Reading substitutions in a minibinder

The target is an archaeal dinitrogenase iron-molybdenum cofactor biosynthesis domain-containing protein.

Target sequence: MRFAIAVSGIKVSGPGEAGEILVYDMDESSKLLESYENPALTVLTARGIAMIKSVIDKGVEKLVISGIGDHAFEYAAGRIELLNGHGMSRDEVLAKILKGELEQVKVASHRVGHHHTHS

Starting binder sequence: QRERFRRLKRKYPALIDFLEIMYRRGKSDEDFQKFLESDDFQNLDDETKELIVEYLRREFGLKIRLV

Predicted starting complex, target first:
């Protein structure tokens, strides 16, 4: 099973703004399989969707992110499991994901808890 | 016209995939109209907006208008 972490530097980041995506193999003690530049950074629109499509195309089943917009959340629903890594480093995610300690993202959200994304 | 739709899908694969998923999930004309009013759509150039609206009307039978 594969999982991915969206990061900016060492911190978990959002689908439309992360600098880099890290893909791991959970079955091999979280071995890093590849890292790649976030495709959202080179598109004008549907930025979070483009990132999520890229990880789905790589066979990722679980994606760790910090925040997600309404359209990207709707795109991901039923296709990939979204896990909340808000406020965590990559290393904190790796420690928690093997123990099943990351919570699912169940609704689109922003860091400040206000609804002001586009629908 | 089908060639223009193929080029649209190649240039904006994530956006078109999202619109197709909305359609398969039974989203209404009003739901699509709200998307056309969003920044995800409005930030596109006018030619691309017109082509997407034409695509949605022809392929999904939607009753929508360009804003």
């Amino acid at each position: 099973m594969r999982f991915a972490i969206a990061v900016s530097g060492i911190k978990v980041s959002g689908p439309g703004e992360a600098g880099e995506i890290l893909v791991y193999d959970m079955d091999e003690s979280s071995k890093l399989l590849e890292s790649y530049e976030n495709p959202a950074l080179t598109v004008l629109t549907a930025r979070g969707i483009a990132m999520i499509k890229s990880v789905i195309d790589k066979g990722v089943e679980k994606l760790v992110i910090s925040g997600i917009g309404d359209h990207a959340f709707e795109y991901a629903a039923g296709r990939i499991e979204l896990l909340n890594g808000h406020g965590m480093s990559r290393d904190e995610v790796l420690a928690k994901i093997l123990k099943g300690e990351l919570e699912q993202v169940k609704v689109a959200s922003h860091r400040v808890g206000h609804h002001h994304t586009h629908s | 016209q089908r060639e223009r739709f193929r080029r649209l899908k190649r240039k904006y694969p994530a956006l078109i995939d999202f619109l197709e998923i909305m359609y398969r999930r039974g989203k209404s004309d009003e739901d699509f109209q709200k998307f056309l009013e969003s920044d995800d759509f409005q930030n596109l150039d006018d030619e691309t907006k017109e082509l997407i609206v034409e695509y949605l009307r022809r392929e999904f039978g939607l009753k929508i208008r360009l804003v």

Every structure and outcome here is a computed prediction rather than a measurement.

How do the binder substitutions A14S, L15N and S38Y affect recognition of the target?

Prediction: Recognition suffers greatly. Binder Ala14 rests against target Ile49 and Ala50, and Leu15 against target Ala46, while Ser38, in a loop, grazes target His71. The mutant cannot be placed reliably, perhaps because polar side chains suit that nonpolar patch poorly. The starting design remains our template, the best design so far.

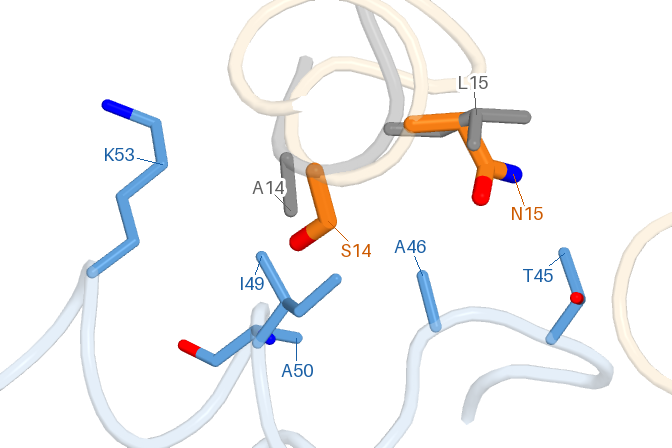
A14S and L15N overlaid on the template's pose, with old side chains gray, new ones orange, and target residues, including Ala46, Ile49 and Ala50, blue. In every panel, a dashed line is a polar contact in that particular model; the description keeps to bonds found in a majority of the models.

Would you estimate that D17E, I21E and R25E improve, impair or maintain binding?

Prediction: They likely impair it severely. Along the binder's second helix, Asp17 hydrogen-bonds to target Tyr75, Ile21 lies against target Tyr75 and Arg79, and Arg25 hydrogen-bonds to the backbone of target Glu74 and Ala77. No dependable complex emerges for the mutant. Glutamate cannot donate hydrogen bonds as arginine does, and the added negative charge may repel target Glu74.

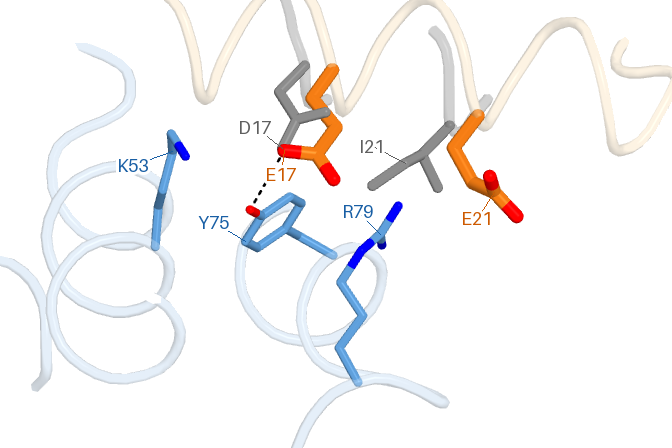
D17E and I21E beside target Lys53, Tyr75 and Arg79.

Should we worry about binding with P13E, D17E and F18Y, or can we relax?

Prediction: Binding worsens sharply. Binder Pro13 only brushes target Lys53, but Phe18 nestles among target Ile49, His71, Glu74 and Tyr75. Burying a hydroxyl there could be costly, and lengthening Asp17 could spoil its hydrogen bond to target Tyr75. The mutant's position is too uncertain to check either idea.

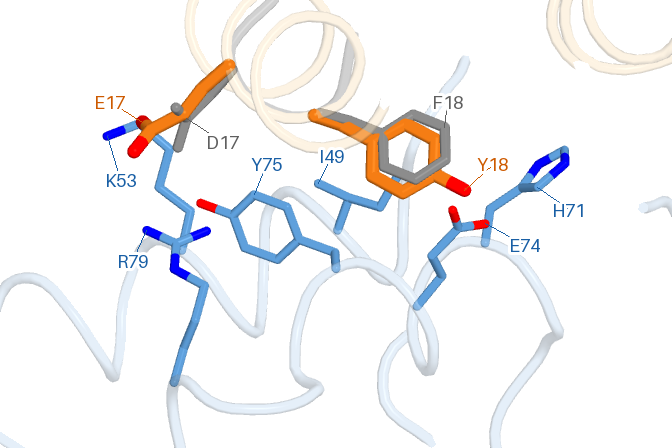
F18Y and D17E overlaid on the template's pose, near target Ile49, His71, Glu74 and Tyr75.

Is binding lower or higher after R4K, E37K and V67N?

Prediction: Higher. These positions lie in the binder's first helix, third helix and tail, and none holds a steady contact with the target before or after. Elsewhere, binder Asp40 gains a hydrogen bond to the backbone of target Ala46. That may help, but the contacts do not explain how the substitutions bring it about. This mutant becomes the template.

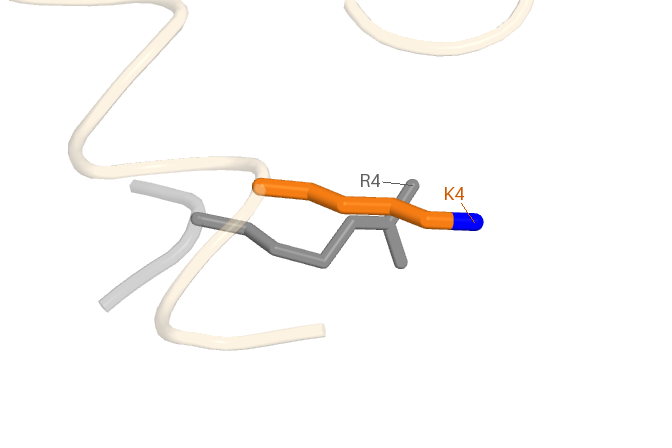
R4K, with no target residue near enough to be drawn.

What do M22L and N43A do to recognition of the target?

Prediction: Recognition improves. In the binder's second helix, Met22 hardly meets target Glu74, whereas Leu22 settles against it. In the fourth helix, Asn43 has no lasting contact, while Ala43 lightly touches target Leu44 and Thr45. Branched leucine may fit more snugly, and alanine may steady its helix, so either could be responsible. Both enter the template.

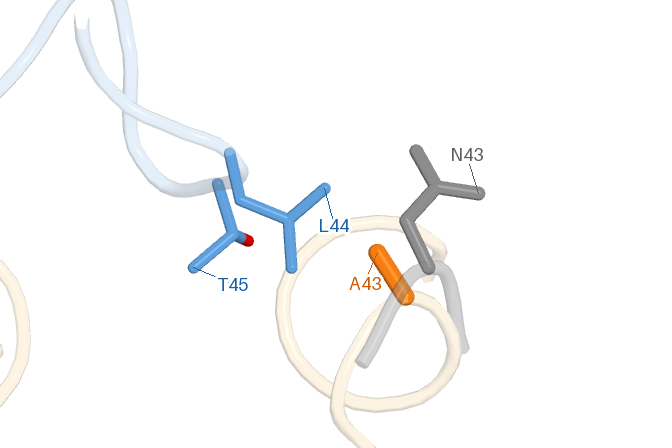
N43A beside target Leu44 and Thr45.

What is your estimate for F18Y, K27R and D40E: is binding improved, impaired or maintained?

Prediction: Likely impaired, and badly. Binder Lys27 forms a salt bridge with target Glu74, and Asp40 hydrogen-bonds to target Thr45, His71 and the Ala46 backbone. Although charges are conserved, the mutant finds no convincing placement. Longer side chains may overshoot these partners, and tyrosine at binder position 18 is again a suspect.

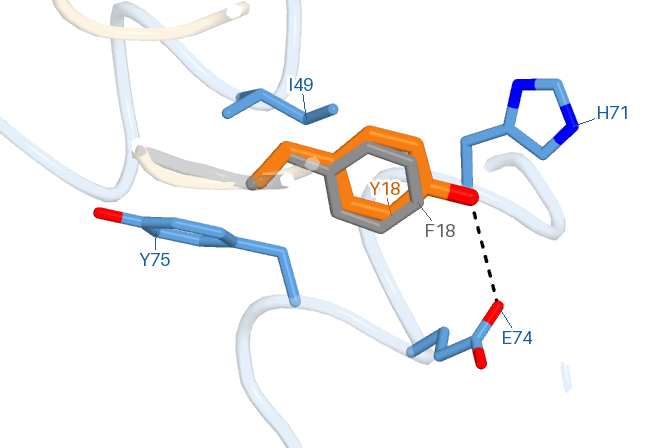
F18Y among target Ile49, His71, Glu74 and Tyr75.

Are Y12E, D17S and R25I any cause for concern?

Prediction: Yes, binding is expected to be far weaker. Binder Tyr12 leans on target Thr45 from a loop, while Asp17 and Arg25 supply hydrogen bonds. The new contacts cannot be established, but glutamate lacks tyrosine's broad ring, serine may be too short to reach target Tyr75, and isoleucine's side chain cannot hydrogen-bond at all.

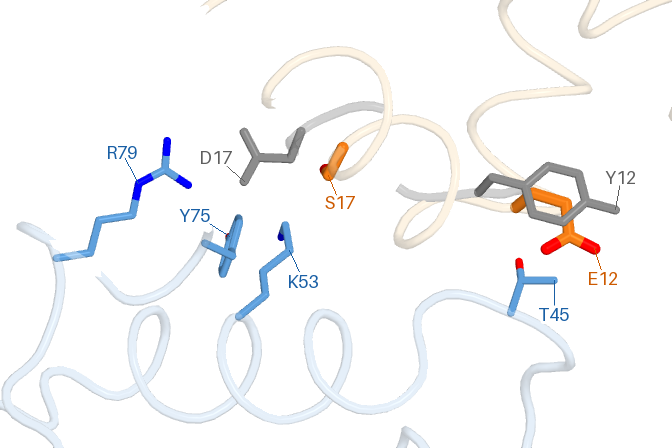
D17S and Y12E with target Thr45, Lys53, Tyr75 and Arg79.

Does binding rise or fall with F18Y, L22M and R24E?

Prediction: It falls steeply. Binder Tyr18 keeps phenylalanine's neighbours and adds a hydrogen bond to target Glu74, and Asp17 gains a salt bridge to target Lys53. However, Met22 only skims target Glu74, and Asp40 stops resting against target His71. Binder position 24 has no steady contact either way. Looser packing may outweigh the new polar interactions, which come at the price of giving up bonds to water.

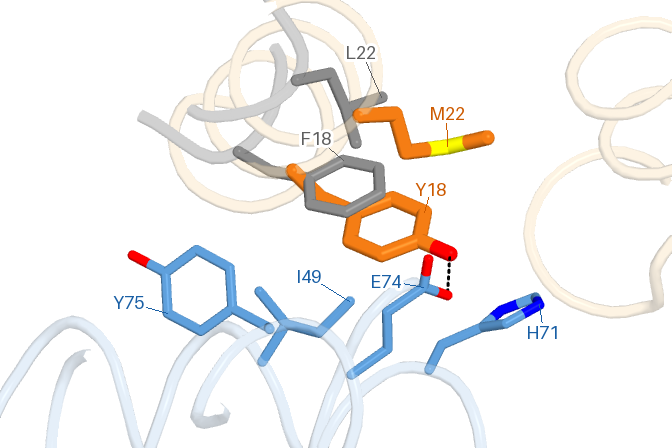
F18Y and L22M beside target Ile49, His71, Glu74 and Tyr75.

How well does the binder recognise its target after L15P, R25A and A43L?

Prediction: Much less well. Binder Pro15 still meets target Ala46, Leu43 now presses on target Leu44 and Thr45, and Asp17 pairs with target Lys53. But Ala25 loses arginine's bonds to the target backbone, Tyr12 and Leu22 lose their packing, and Asp40 trades its hydrogen bond to target Ala46 for simple contact. Proline may also distort the binder's second helix.

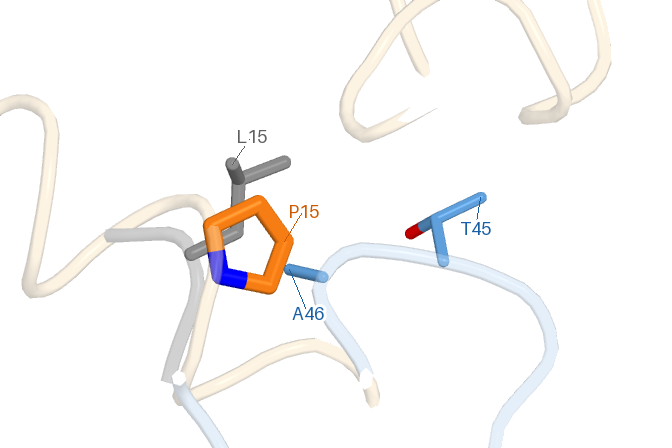
L15P next to target Thr45 and Ala46.

Do you expect F18M and A43D to improve, impair or maintain binding?

Prediction: They likely impair it greatly. The mutant has no trustworthy bound arrangement. Flexible methionine may replace the flat Phe18 ring poorly between target Ile49, His71 and Tyr75, while aspartate brings a charge to where binder Ala43 brushes target Leu44 and Thr45.

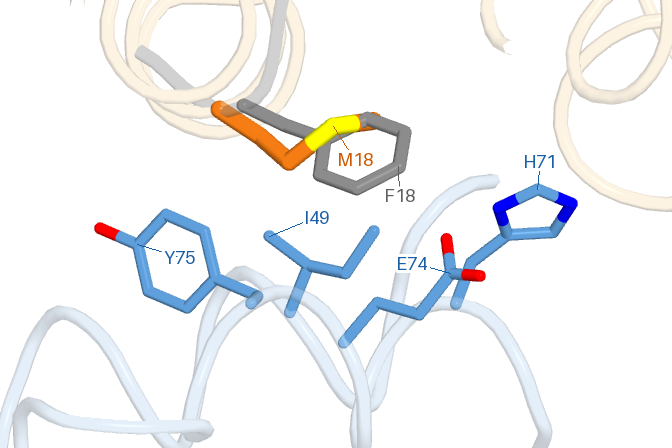
F18M among target Ile49, His71, Glu74 and Tyr75.

Would you worry about P13K, A14V and A43P, or welcome them?

Prediction: Binding worsens considerably. Binder Val14 keeps alanine's contacts with target Ile49 and Ala50, Lys13 loses proline's faint touch on target Lys53, and Pro43 sits more closely against target Leu44 and Thr45. Although binder Arg25 gains a salt bridge to target Glu74, Tyr12 leaves target Thr45 and Asp17 loses its hydrogen bond to target Tyr75. Extra bulk or altered helix geometry may be shifting the fit.

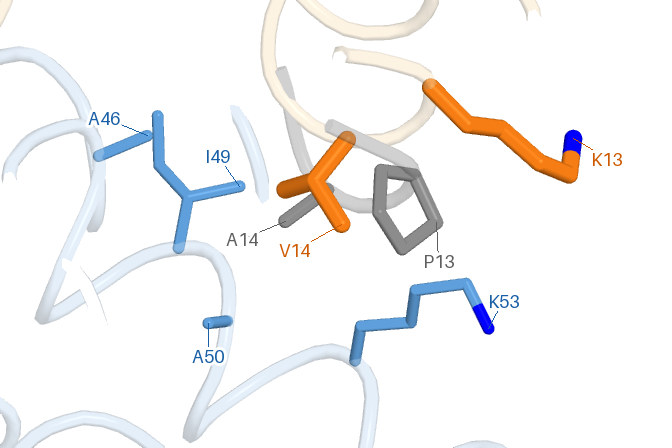
A14V and P13K near target Ala46, Ile49, Ala50 and Lys53.

Is affinity lower or higher with F18L, F35K and A43R?

Prediction: Far lower. Binder Phe18 and, from the third helix, Phe35 both lie against target His71. The mutant removes both rings, puts a large charged residue at position 43, and cannot be positioned with confidence. Losing the aromatic cover around that histidine is a plausible cause.

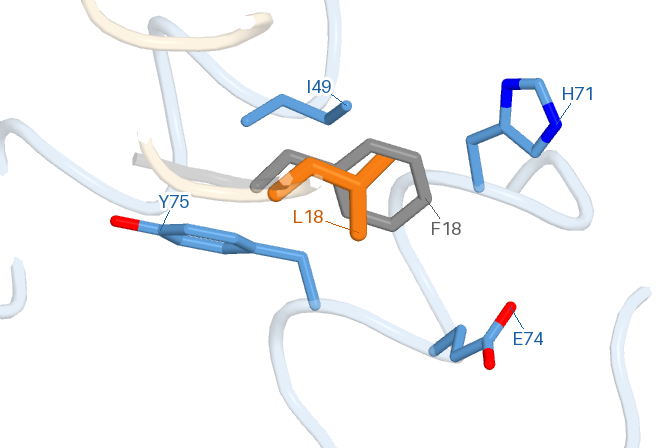
F18L overlaid on the template's pose, with target Ile49, His71, Glu74 and Tyr75.

What effect do I21V, Y23H and E50K have on recognition?

Prediction: Recognition improves. The smaller binder Val21 keeps isoleucine's contact with target Tyr75 but gives up target Arg79, while Asp17 now also rests against target Lys53. Binder positions 23 and 50, in the second and fifth helices, make no steady contact before or after. The second helix may seat itself better, though the contacts do not settle the cause. All three substitutions join the template.

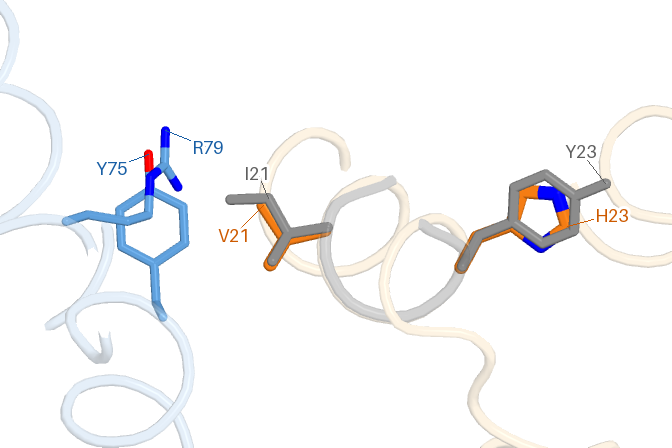
I21V and Y23H with target Tyr75 and Arg79.

Would you judge that F5L, F18Y and L22M improve, impair or maintain binding?

Prediction: They likely impair it heavily. Binder position 5 stays out of the interface. Tyr18 hydrogen-bonds to target Glu74 in place of phenylalanine's packing there, and Met22 loses leucine's contact with the same residue. This pair has now fared poorly with different companions, suggesting that nonpolar contact here is worth more than another hydrogen bond.

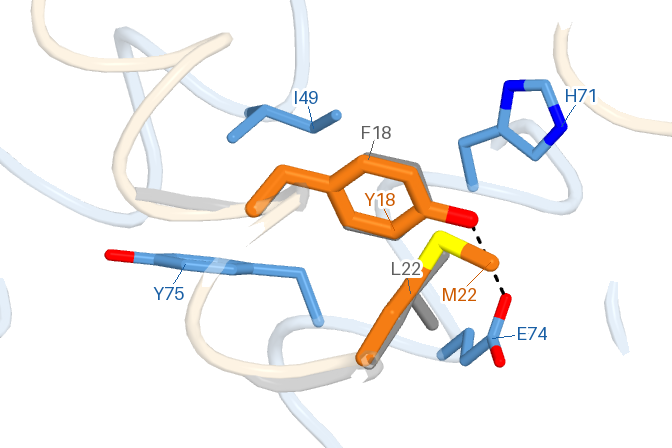
F18Y and L22M near target Ile49, His71, Glu74 and Tyr75.

Need we be concerned about F18E and R25V?

Prediction: Yes, modelled binding is much weaker. No reliable complex is available for the mutant. Glutamate would replace the binder's Phe18 ring with a negative charge beside the target's nonpolar Ile49 and acidic Glu74, and valine cannot reproduce the bonds from Arg25 to the target backbone.

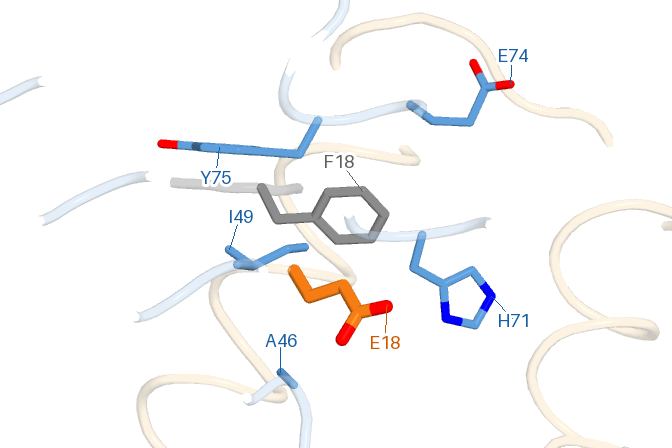
F18E among target Ala46, Ile49, His71, Glu74 and Tyr75.

Does binding come out lower or higher after P13L, R25M and L44G?

Prediction: Lower. Binder Leu13 meets target Lys53 more fully than proline does, but Met25 loses the hydrogen bonds to the target backbone, and Gly44 only grazes target Thr45, where the binder's leucine sits firmly. Binder Tyr12 and Ala14 gain contacts, while Val21 and Leu22 lose theirs and Asp40 loses a hydrogen bond to target Thr45. The losses seem to outweigh the gains.

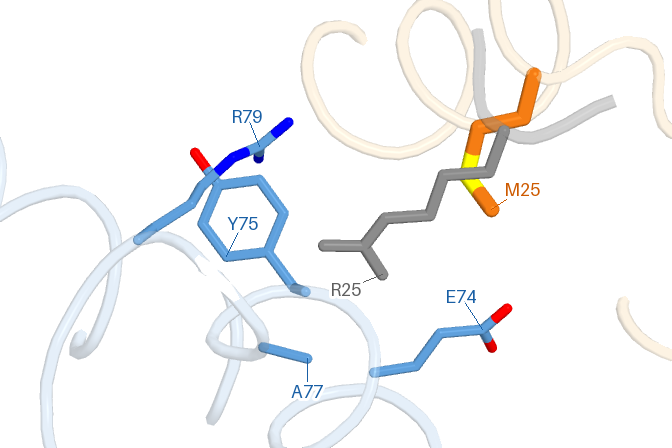
R25M beside target Glu74, Tyr75, Ala77 and Arg79.

The best design overall carries R4K, I21V, M22L, Y23H, E37K, N43A, E50K and V67N. It is predicted to bind far better than the starting design, with a confidently modelled interface.

Final binder sequence: QREKFRRLKRKYPALIDFLEVLHRRGKSDEDFQKFLKSDDFQALDDETKKLIVEYLRREFGLKIRLN

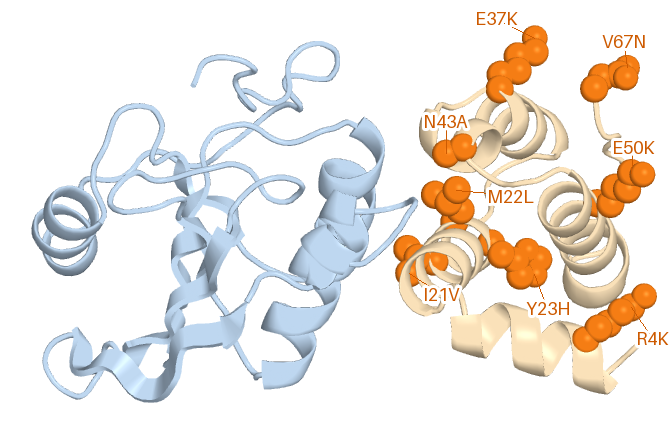
The final complex, with the target pale blue, the binder pale orange, and side chains that differ from the start as orange spheres.

What, then, does this target want? The predictions favor a nonpolar face on the binder's second helix: small Ala14 against target Ile49 and Ala50, Leu15 against target Ala46, aromatic Phe18 among target Ile49, His71, Glu74 and Tyr75, and branched Val21 and Leu22 against target Tyr75 and Glu74, respectively. Binder Phe35 adds a ring beside target His71, and binder Tyr12 and Leu44 cover target Thr45.

Around that face, they favor polar groups of suitable reach: Asp17 for target Tyr75, Arg25 for the backbone of target Glu74 and Ala77, Lys27 for the charge of target Glu74, and Asp40 for target Thr45, Ala46 and His71.

They disfavor every mutant that replaces binder Asp17, Phe18, Arg25 or Ala43, even the mild-looking F18Y, as well as those that make the nonpolar face polar or trade its packing for extra hydrogen bonds. Because the substitutions come in groups, these preferences are inferences from recurring patterns rather than verdicts on single residues.